The target is a SnoaL-like protein from Kineococcus.

Target sequence: MTTVREHAEQYFRGWNGQDAEGLRTLFDPGVTFRGPMGVAHGPDECVAGLLGMRRGFLDEVVVERLLVEDEEAITWFTMRTRIEGLDPFPVANRLHVGPRGIDRIRVVFDPRDLLAALAG

Starting binder sequence: MDPIYERKKAGVLKLAREGNAEEIKRRFTFMMIAGFLMELIKEAAANENLKALAESLRGTLKEIVEERRQ

This is the structural model for those sequences.
């Protein structure tokens, strides 16, 4: 049985490692994602978004703190990008784990610098 | 390589070549578009034929950002 902590650890490991199939198996078919840059529904949209960021501009996600309570994991991590002039920045991620895997992902961070770098 | 990812990327690029920014916005998430753009920008550095496509997709991303501020 995969614990809530193990789901969170596998999520970040799979993201950093571009493990599309590993990520897809972590998600409930109805998973929802919401964050400052938008929303996604279902495993395919979530995986494509994570891989898009990783392949396009993400250098490393550095997990600093992972806290588990009941069915949720809250992770404080640093996003390091390959975008020139964009300093690393902190992000909070809240994962809920249901019977079929991660079914809810909520992310908060200040998106202003990243949006300016992406859109110009 | 993930075939689902590649099909989504190909779809965005096809619509970008057609100038169909509205369909891109309707069918694809911001994170996918942003990631595909940054990959395309890297590819365009080595392939001049891709520069106009990258500029088109950046324009679509700018439109999304602007629309969210309204």
């Amino acid at each position: 049985m995969t614990t809530v902590r193990e789901h969170a650890e596998q999520y970040f490991r799979g993201w950093n490692g571009q493990d599309a199939e590993g990520l897809r198996t972590l998600f409930d078919p109805g998973v929802t994602f919401r964050g400052p840059m938008g929303v996604a529904h279902g495993p395919d949209e979530c995986v494509a978004g994570l891989l898009g960021m990783r392949r396009g501009f993400l250098d490393e996600v550095v997990v600093e703190r992972l806290l588990v309570e009941d069915e949720e994991a809250i992770t404080w991590f640093t996003m390091r990008t390959r975008i020139e002039g964009l300093d690393p920045f902190p992000v909070a991620n809240r994962l809920h784990v249901g019977p079929r895997g991660i079914d809810r992902i909520r992310v908060v961070f200040d998106p202003r610098d990243l949006l300016a770098a992406l859109a110009g | 390589m993930d075939p689902i990812y590649e099909r989504k990327k190909a779809g965005v690029l096809k619509l970008a070549r057609e100038g169909n920014a509205e369909e891109i916005k309707r069918r694809f998430t911001f994170m996918m578009i942003a990631g595909f753009l940054m990959e395309l920008i890297k590819e365009a550095a080595a392939n001049e034929n891709l520069k106009a496509l990258a500029e088109s997709l950046r324009g679509t991303l700018k439109e999304i950002v602007e629309e969210r501020r309204q």

All structures and effects on binding described here are computed predictions, not laboratory measurements.

The first mutant carries A34G and K42W, both in binder helix 3. In the starting design, which is the initial parent sequence, Ala34 rests against target Leu118, while Lys42 hydrogen-bonds to the backbone of target Arg55 and lies near the like-charged Arg82. In terms of binding, the pair is predicted to make the binder far inferior to the parent sequence. Gly34 only grazes the target, and Trp42 lies against Arg82 without the hydrogen bond. Either loss may contribute, as may glycine's tendency to loosen a helix.

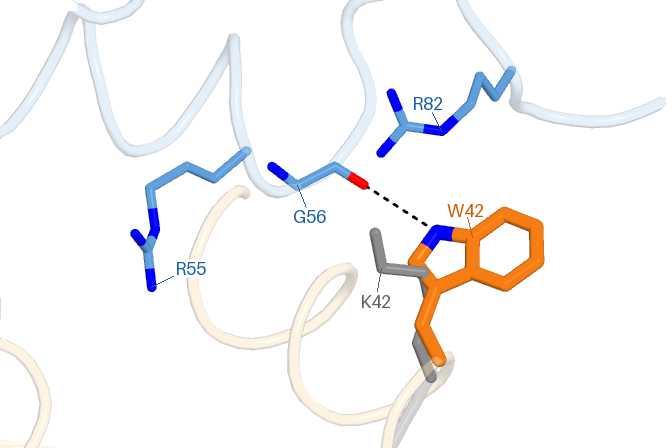
K42W beside target Arg55, Gly56 and Arg82, with the old side chain in gray, the new one in orange and target residues in blue. Only one of the repeated predictions is pictured each time, with dashes for its possible hydrogen bonds; the text goes by what most predictions agree on, which may be fewer bonds.

K8A and L61A shorten binder Lys8, which reaches from helix 1 to target Asp44 and Ala48, and Leu61, which meets target Leu118 from helix 4. This mutant is expected to bind much less strongly than the parent sequence. Neither alanine keeps a steady contact, suggesting that a methyl group is too short at one or both sites.

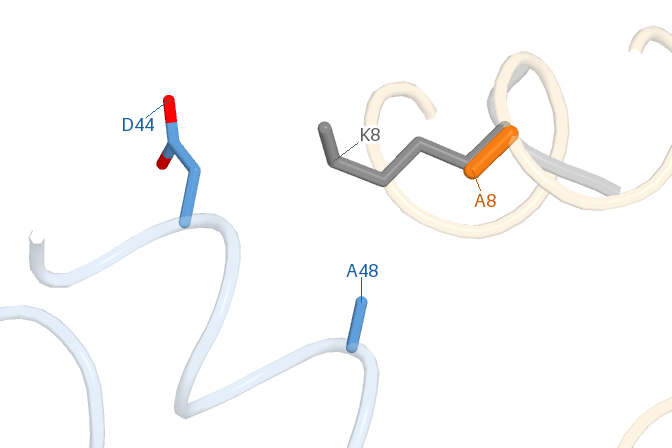
K8A with target Asp44 and Ala48.

R58E and L61I both fall in binder helix 4, where Arg58 hydrogen-bonds to the backbone of target Leu118 and Leu61 packs against the same residue. The prediction classes the pair as strongly affinity-reducing. Ile61 still touches Leu118, but Glu58 has no stable partner. Glutamate cannot donate a hydrogen bond to a backbone carbonyl, a plausible cause, although the substitutions are not separated.

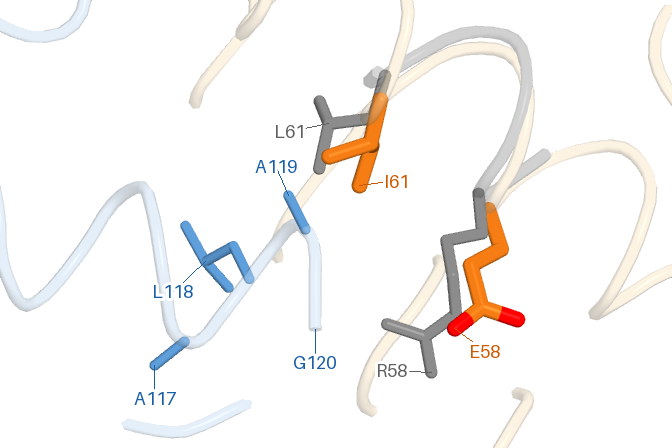
R58E and L61I next to target Ala117 through Gly120.

The next mutant combines D2A and K9I. Binder Asp2, in the N-terminal loop, touches target Ala20 and forms a salt bridge with Arg24, close to Glu21; binder Lys9 sits near the like-charged target Arg55. Modelled binding is far inferior to that of the parent sequence. No reliable pose emerges, so new contacts cannot be assigned. Losing the salt bridge may outweigh any relief of charge repulsion.

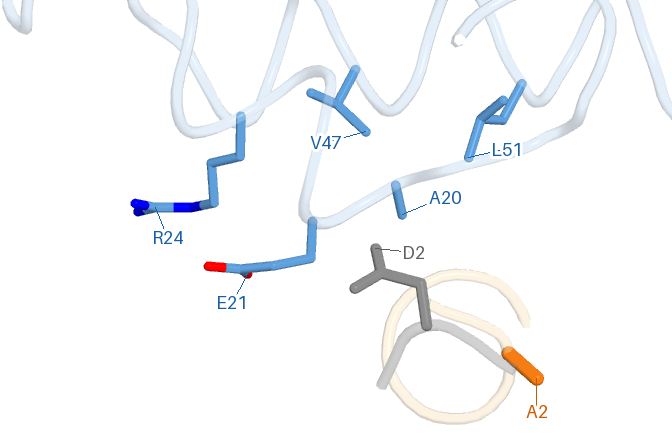
D2A near target Ala20, Glu21 and Arg24.

M38K alters helix 3, where binder Met38 lies among target Gly56, Phe57, Ile83 and Leu118. The mutant is predicted to bind much more weakly than the parent sequence. Lys38 retains these neighbours except Ile83, and binder Arg58 loses its backbone hydrogen bond. Lysine roughly matches methionine in length, so the likely cost is placing a charge in a hydrophobic patch.

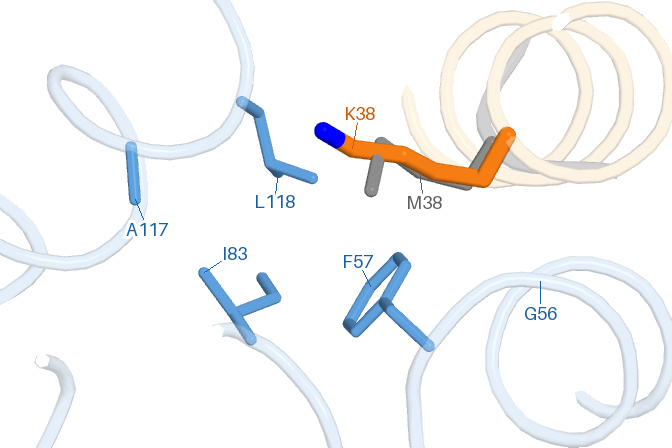
M38K among target Gly56, Phe57, Ile83 and Leu118.

F30Y adds a hydroxyl to binder Phe30, a helix 3 residue in contact with target Met37 and Leu115. The substitution is computed to be strongly affinity-reducing. Tyr30 keeps the same partners, while binder Met1 and Leu61 lose contact with target Arg55 and Leu118, respectively. The local contacts explain little, though a hydroxyl may be costly to bury in these nonpolar surroundings.

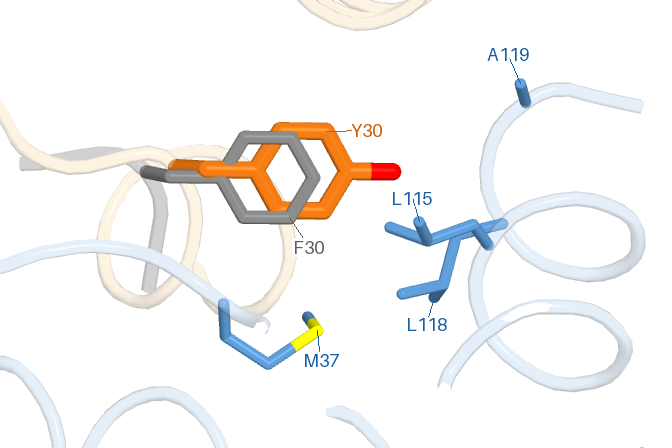
F30Y with target Met37, Leu115, Leu118 and Ala119.

Y5K replaces binder Tyr5 in helix 1, which lies across target Ala48, Leu51, Gly52 and Arg55 and hydrogen-bonds to Arg55. In predicted binding, this leaves the binder far inferior to the parent sequence. The mutant cannot be placed on the target with confidence. A broad ring probably covers the small alanine and glycine in a way that a flexible, charged chain cannot, and Arg55 may repel the lysine.

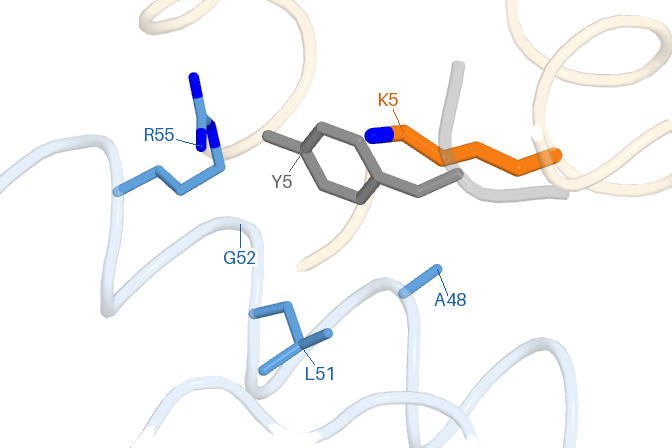
Y5K facing target Ala48, Leu51, Gly52 and Arg55.

M32E introduces an acid into helix 3 in place of binder Met32, which touches target Ala48. The mutant is expected to bind much more strongly than the parent sequence, and it becomes the new parent. Glu32 contacts target Glu45 as well as Ala48, and binder Arg58 gains a hydrogen bond to the backbone of target Ala117. Proximity to another glutamate does not readily explain the gain; a polar side chain may suit this site, or the binder may settle differently.

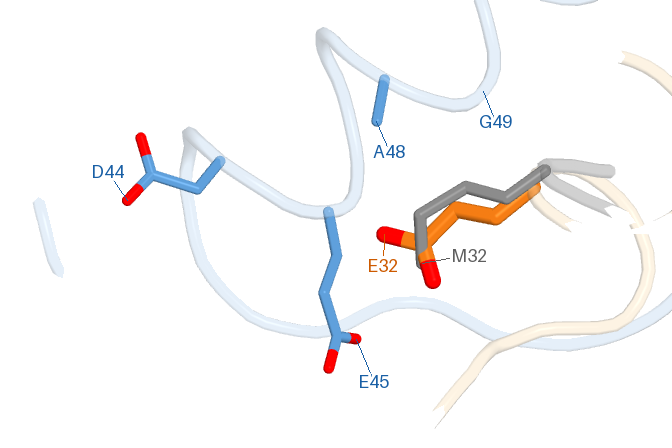
M32E beside target Asp44, Glu45, Ala48 and Gly49.

On the M32E background, R68F replaces binder Arg68, which hydrogen-bonds from helix 4 to the backbone of target Met37. The prediction marks this substitution as affinity-reducing. Phe68 rests against Met37 without that bond, and binder Arg58 loses its bond to target Ala117. In this setting the new packing seems too limited to compensate.

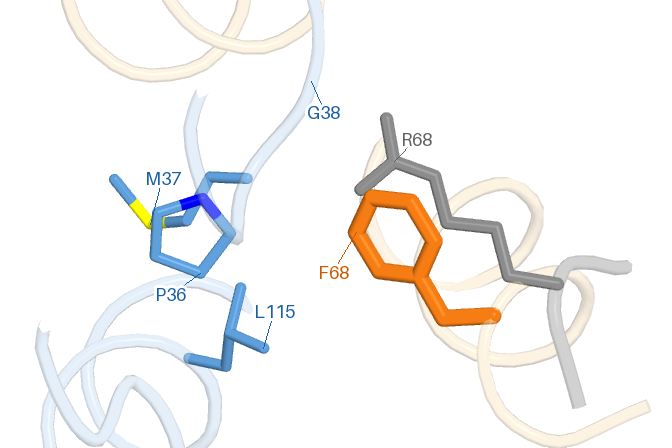
R68F with target Pro36, Met37, Gly38 and Leu115.

K9W and R68H together remove binder Lys9 from beside target Arg55 and binder Arg68 from the backbone of target Met37. The pair is predicted to make binding far inferior to that of the parent sequence. Neither new residue engages the target consistently. Binder Glu6 also loses its salt bridge to Arg55, and binder Met31 exchanges target Met37 and Met53 for Phe33, suggesting a wider disturbance that cannot be assigned to either substitution.

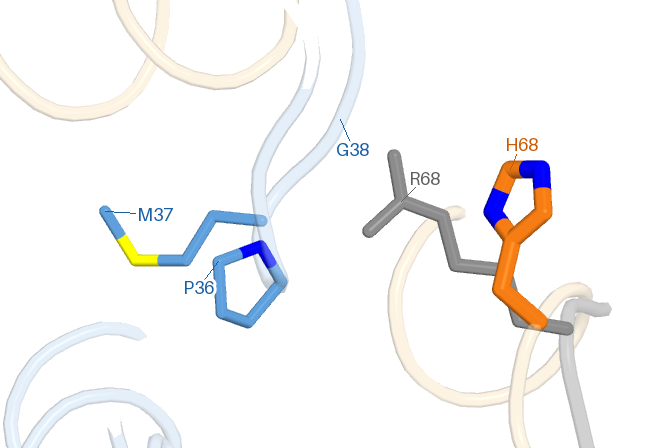
R68H next to target Pro36, Met37 and Gly38.

K42Q removes the charge of binder Lys42, which bonds to the backbone of target Arg55 near Arg82. As modelled, the mutant binds about as strongly as the parent sequence, which is retained. Gln42 hydrogen-bonds to the backbones of target Arg55 and Gly56. The amide appears to stand in for lysine as a donor, with no evident net benefit from removing the like charge.

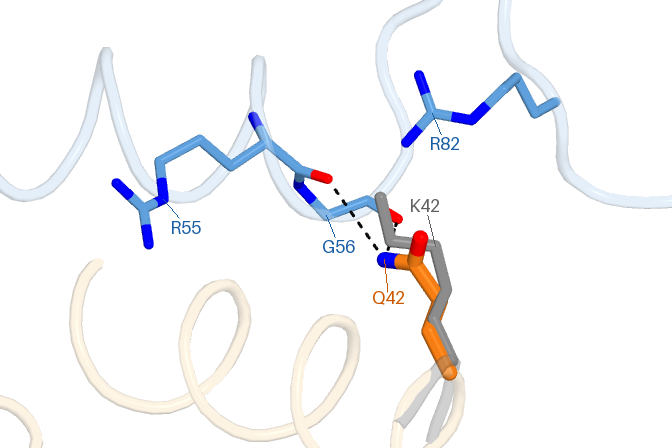
K42Q with target Arg55, Gly56 and Arg82.

E6R is paired with F30Y. Binder Glu6 in helix 1 forms a salt bridge with target Arg55, and binder Phe30 touches target Met37 and Leu115. The computed effect is strongly affinity-reducing. Arg6 finds no lasting contact and Tyr30 keeps its neighbours, while binder Ala34 and Met38 part from target Leu118 and Ile83, respectively. Charge reversal near Arg55 may hurt, but F30Y was already unfavorable alone.

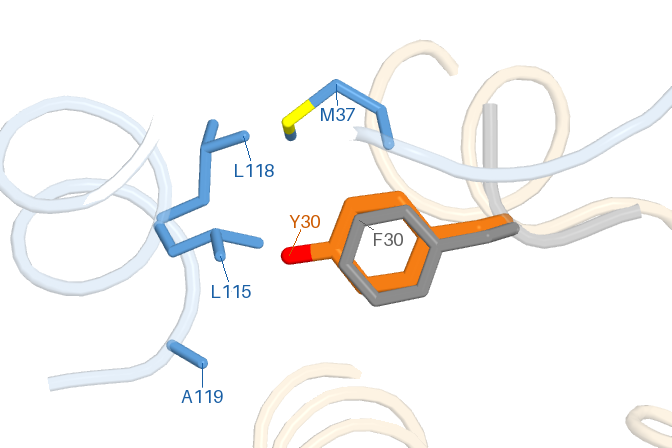
F30Y among target Met37, Leu115, Leu118 and Ala119.

R58M replaces binder Arg58, which now hydrogen-bonds to the backbones of target Ala117 and Leu118. In terms of predicted binding, the result is far inferior to the parent sequence. Met58 touches target Ala119 instead, and the contacts of binder Ala34 with Leu118 and Met38 with Ile83 again disappear. As with glutamate here, the likely defect is the lack of a donor for carbonyls at the end of the target helix.

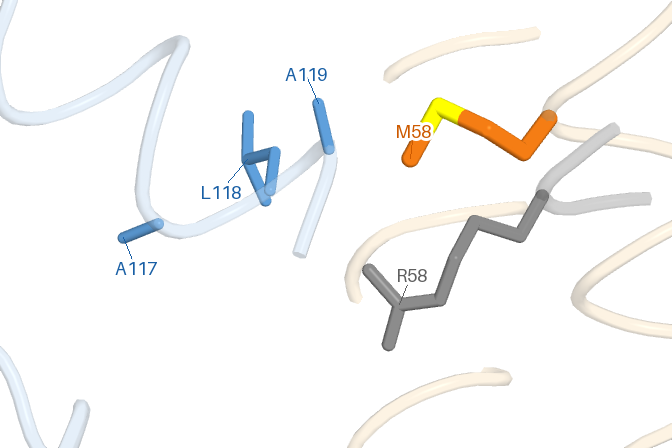
R58M beside target Ala117, Leu118 and Ala119.

K42Q and R68F are next combined, replacing binder Lys42 and Arg68, which bond to the backbones of target Arg55 and Met37, respectively. This mutant is predicted to bind more strongly than the parent sequence, and both substitutions are carried forward with M32E. Gln42 bonds to the backbone of target Gly56, Phe68 nestles against target Pro36, Met37, Gly38 and Leu115, and binder Val65 gains target Leu115 and Leu118. Since K42Q alone was neutral and R68F alone unfavorable, the benefit belongs to the combination, perhaps through a shift in pose that seats the ring more fully.

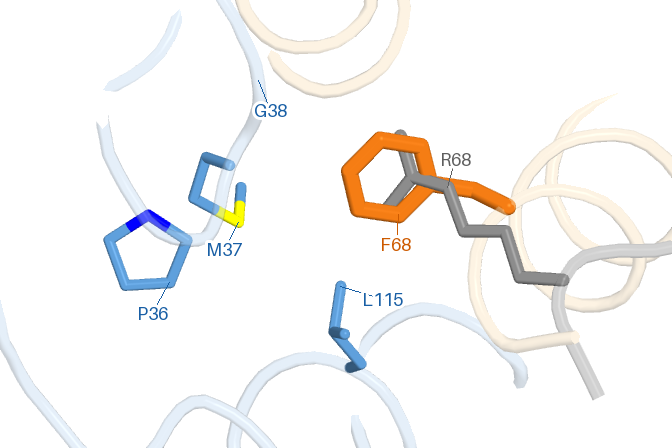
R68F with target Pro36, Met37, Gly38 and Leu115, the old binder superimposed on the new pose.

M38A and Q42K shorten binder Met38, which touches target Gly56, Phe57 and Leu118, and revert binder Gln42, which bonds to the Gly56 backbone. The prediction labels the pair strongly affinity-reducing. Ala38 no longer reaches Leu118, Lys42 returns to the backbone of target Arg55 near Arg82, and binder Val65 loses target Leu115 and Leu118. An underfilled hydrophobic patch probably adds to the cost of separating Phe68 from Gln42.

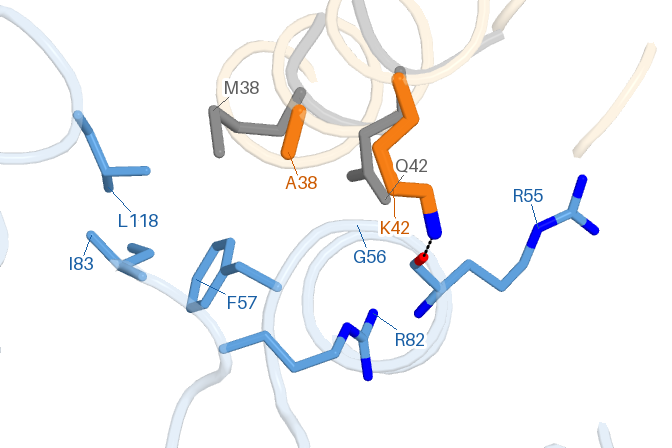
M38A and Q42K near target Arg55, Gly56, Phe57, Arg82 and Leu118.

G35M and R58V change binder Gly35 in helix 3, which lightly brushes target Gly52, Met53, Gly56 and Phe57, and binder Arg58, now only marginally in contact with target Leu118. The expected binding is far inferior to that of the parent sequence. No dependable pose is obtained. Methionine may not fit where glycine lets the chains approach closely, although valine could also contribute.

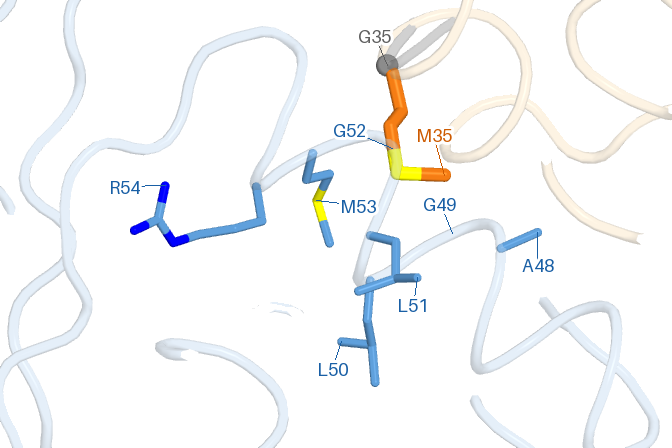
G35M against target Ala48 through Arg54, with the mutant superimposed on the earlier design's pose.

F36P places proline in helix 3 at binder Phe36, which only skims target Ala48. The mutant is computed to bind much less strongly than the parent sequence. Pro36 makes a glancing contact with target Gly52, binder Thr29 loses target Ala40 and Glu45, and binder Glu32 comes near the like charge of Glu45. Proline lacks a backbone amide hydrogen and probably distorts this central helix.

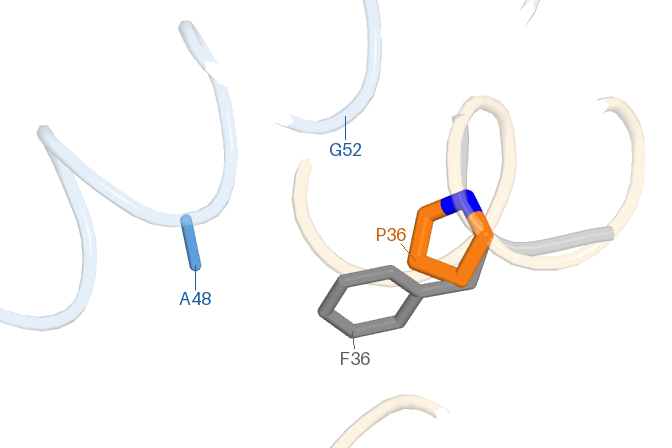
F36P with target Ala48 and Gly52.

E39L replaces binder Glu39 in helix 3, which lies against target Arg55 and forms a salt bridge with it. In modelled binding, the substitution makes the binder far inferior to the parent sequence. Leu39 touches target Arg55 and Gly56 but cannot pair with the charge, and binder Met1, Tyr5 and Val65 lose some packing. Nonpolar contacts gained elsewhere apparently do not replace the salt bridge.

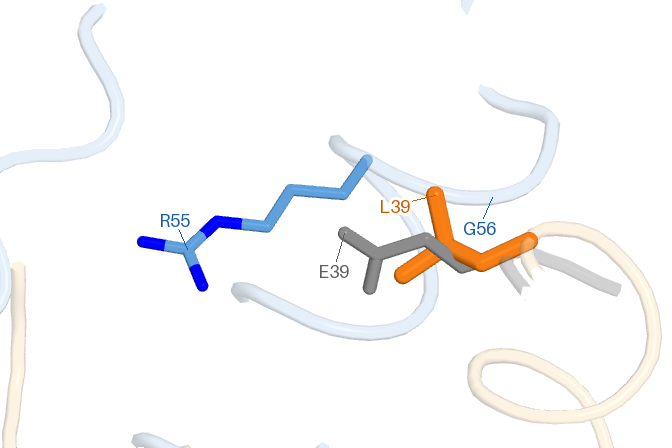
E39L beside target Arg55 and Gly56.

The best design carries M32E, K42Q and R68F. Its interface is modelled with confidence, and it is predicted to bind far better than the starting design.

Final binder sequence: MDPIYERKKAGVLKLAREGNAEEIKRRFTFMEIAGFLMELIQEAAANENLKALAESLRGTLKEIVEEFRQ

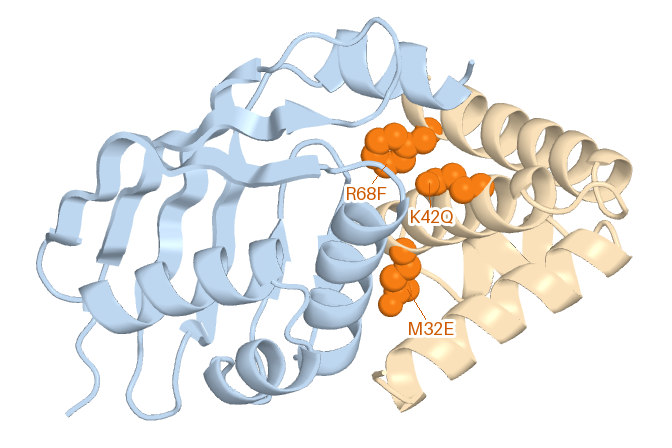
The final complex, with the target in pale blue, the binder in pale orange and side chains that differ from the start as orange spheres.

For this target, the predictions favor a nonpolar core bordered by specific polar contacts. In binder helix 3, Phe30 covers target Met37 and Leu115, Met31 meets target Phe33, Met37 and Met53, and a long, uncharged Met38 reaches target Phe57 and Leu118. In helix 1, an aromatic Tyr5 lies over target Ala48, Leu51 and Gly52. Acidic side chains suit binder position 39, opposite target Arg55, and probably position 2, opposite target Arg24. Glutamate is also preferred to methionine at binder position 32, for reasons the contacts leave unclear. Binder Phe68 against the target loop from Pro36 to Gly38 is favored when accompanied by Gln42, and arginine remains the preferred residue of those tried at position 58, although its backbone bonds do not persist in the final pose.

The predictions disfavor lysine at binder positions 5 and 38, a hydroxyl on Phe30, loss of the acid at position 39 and proline within helix 3. Less certainly, because these changes were tested only in pairs, they also disfavor bulk at binder Gly35 and trimming interface side chains to alanine or glycine.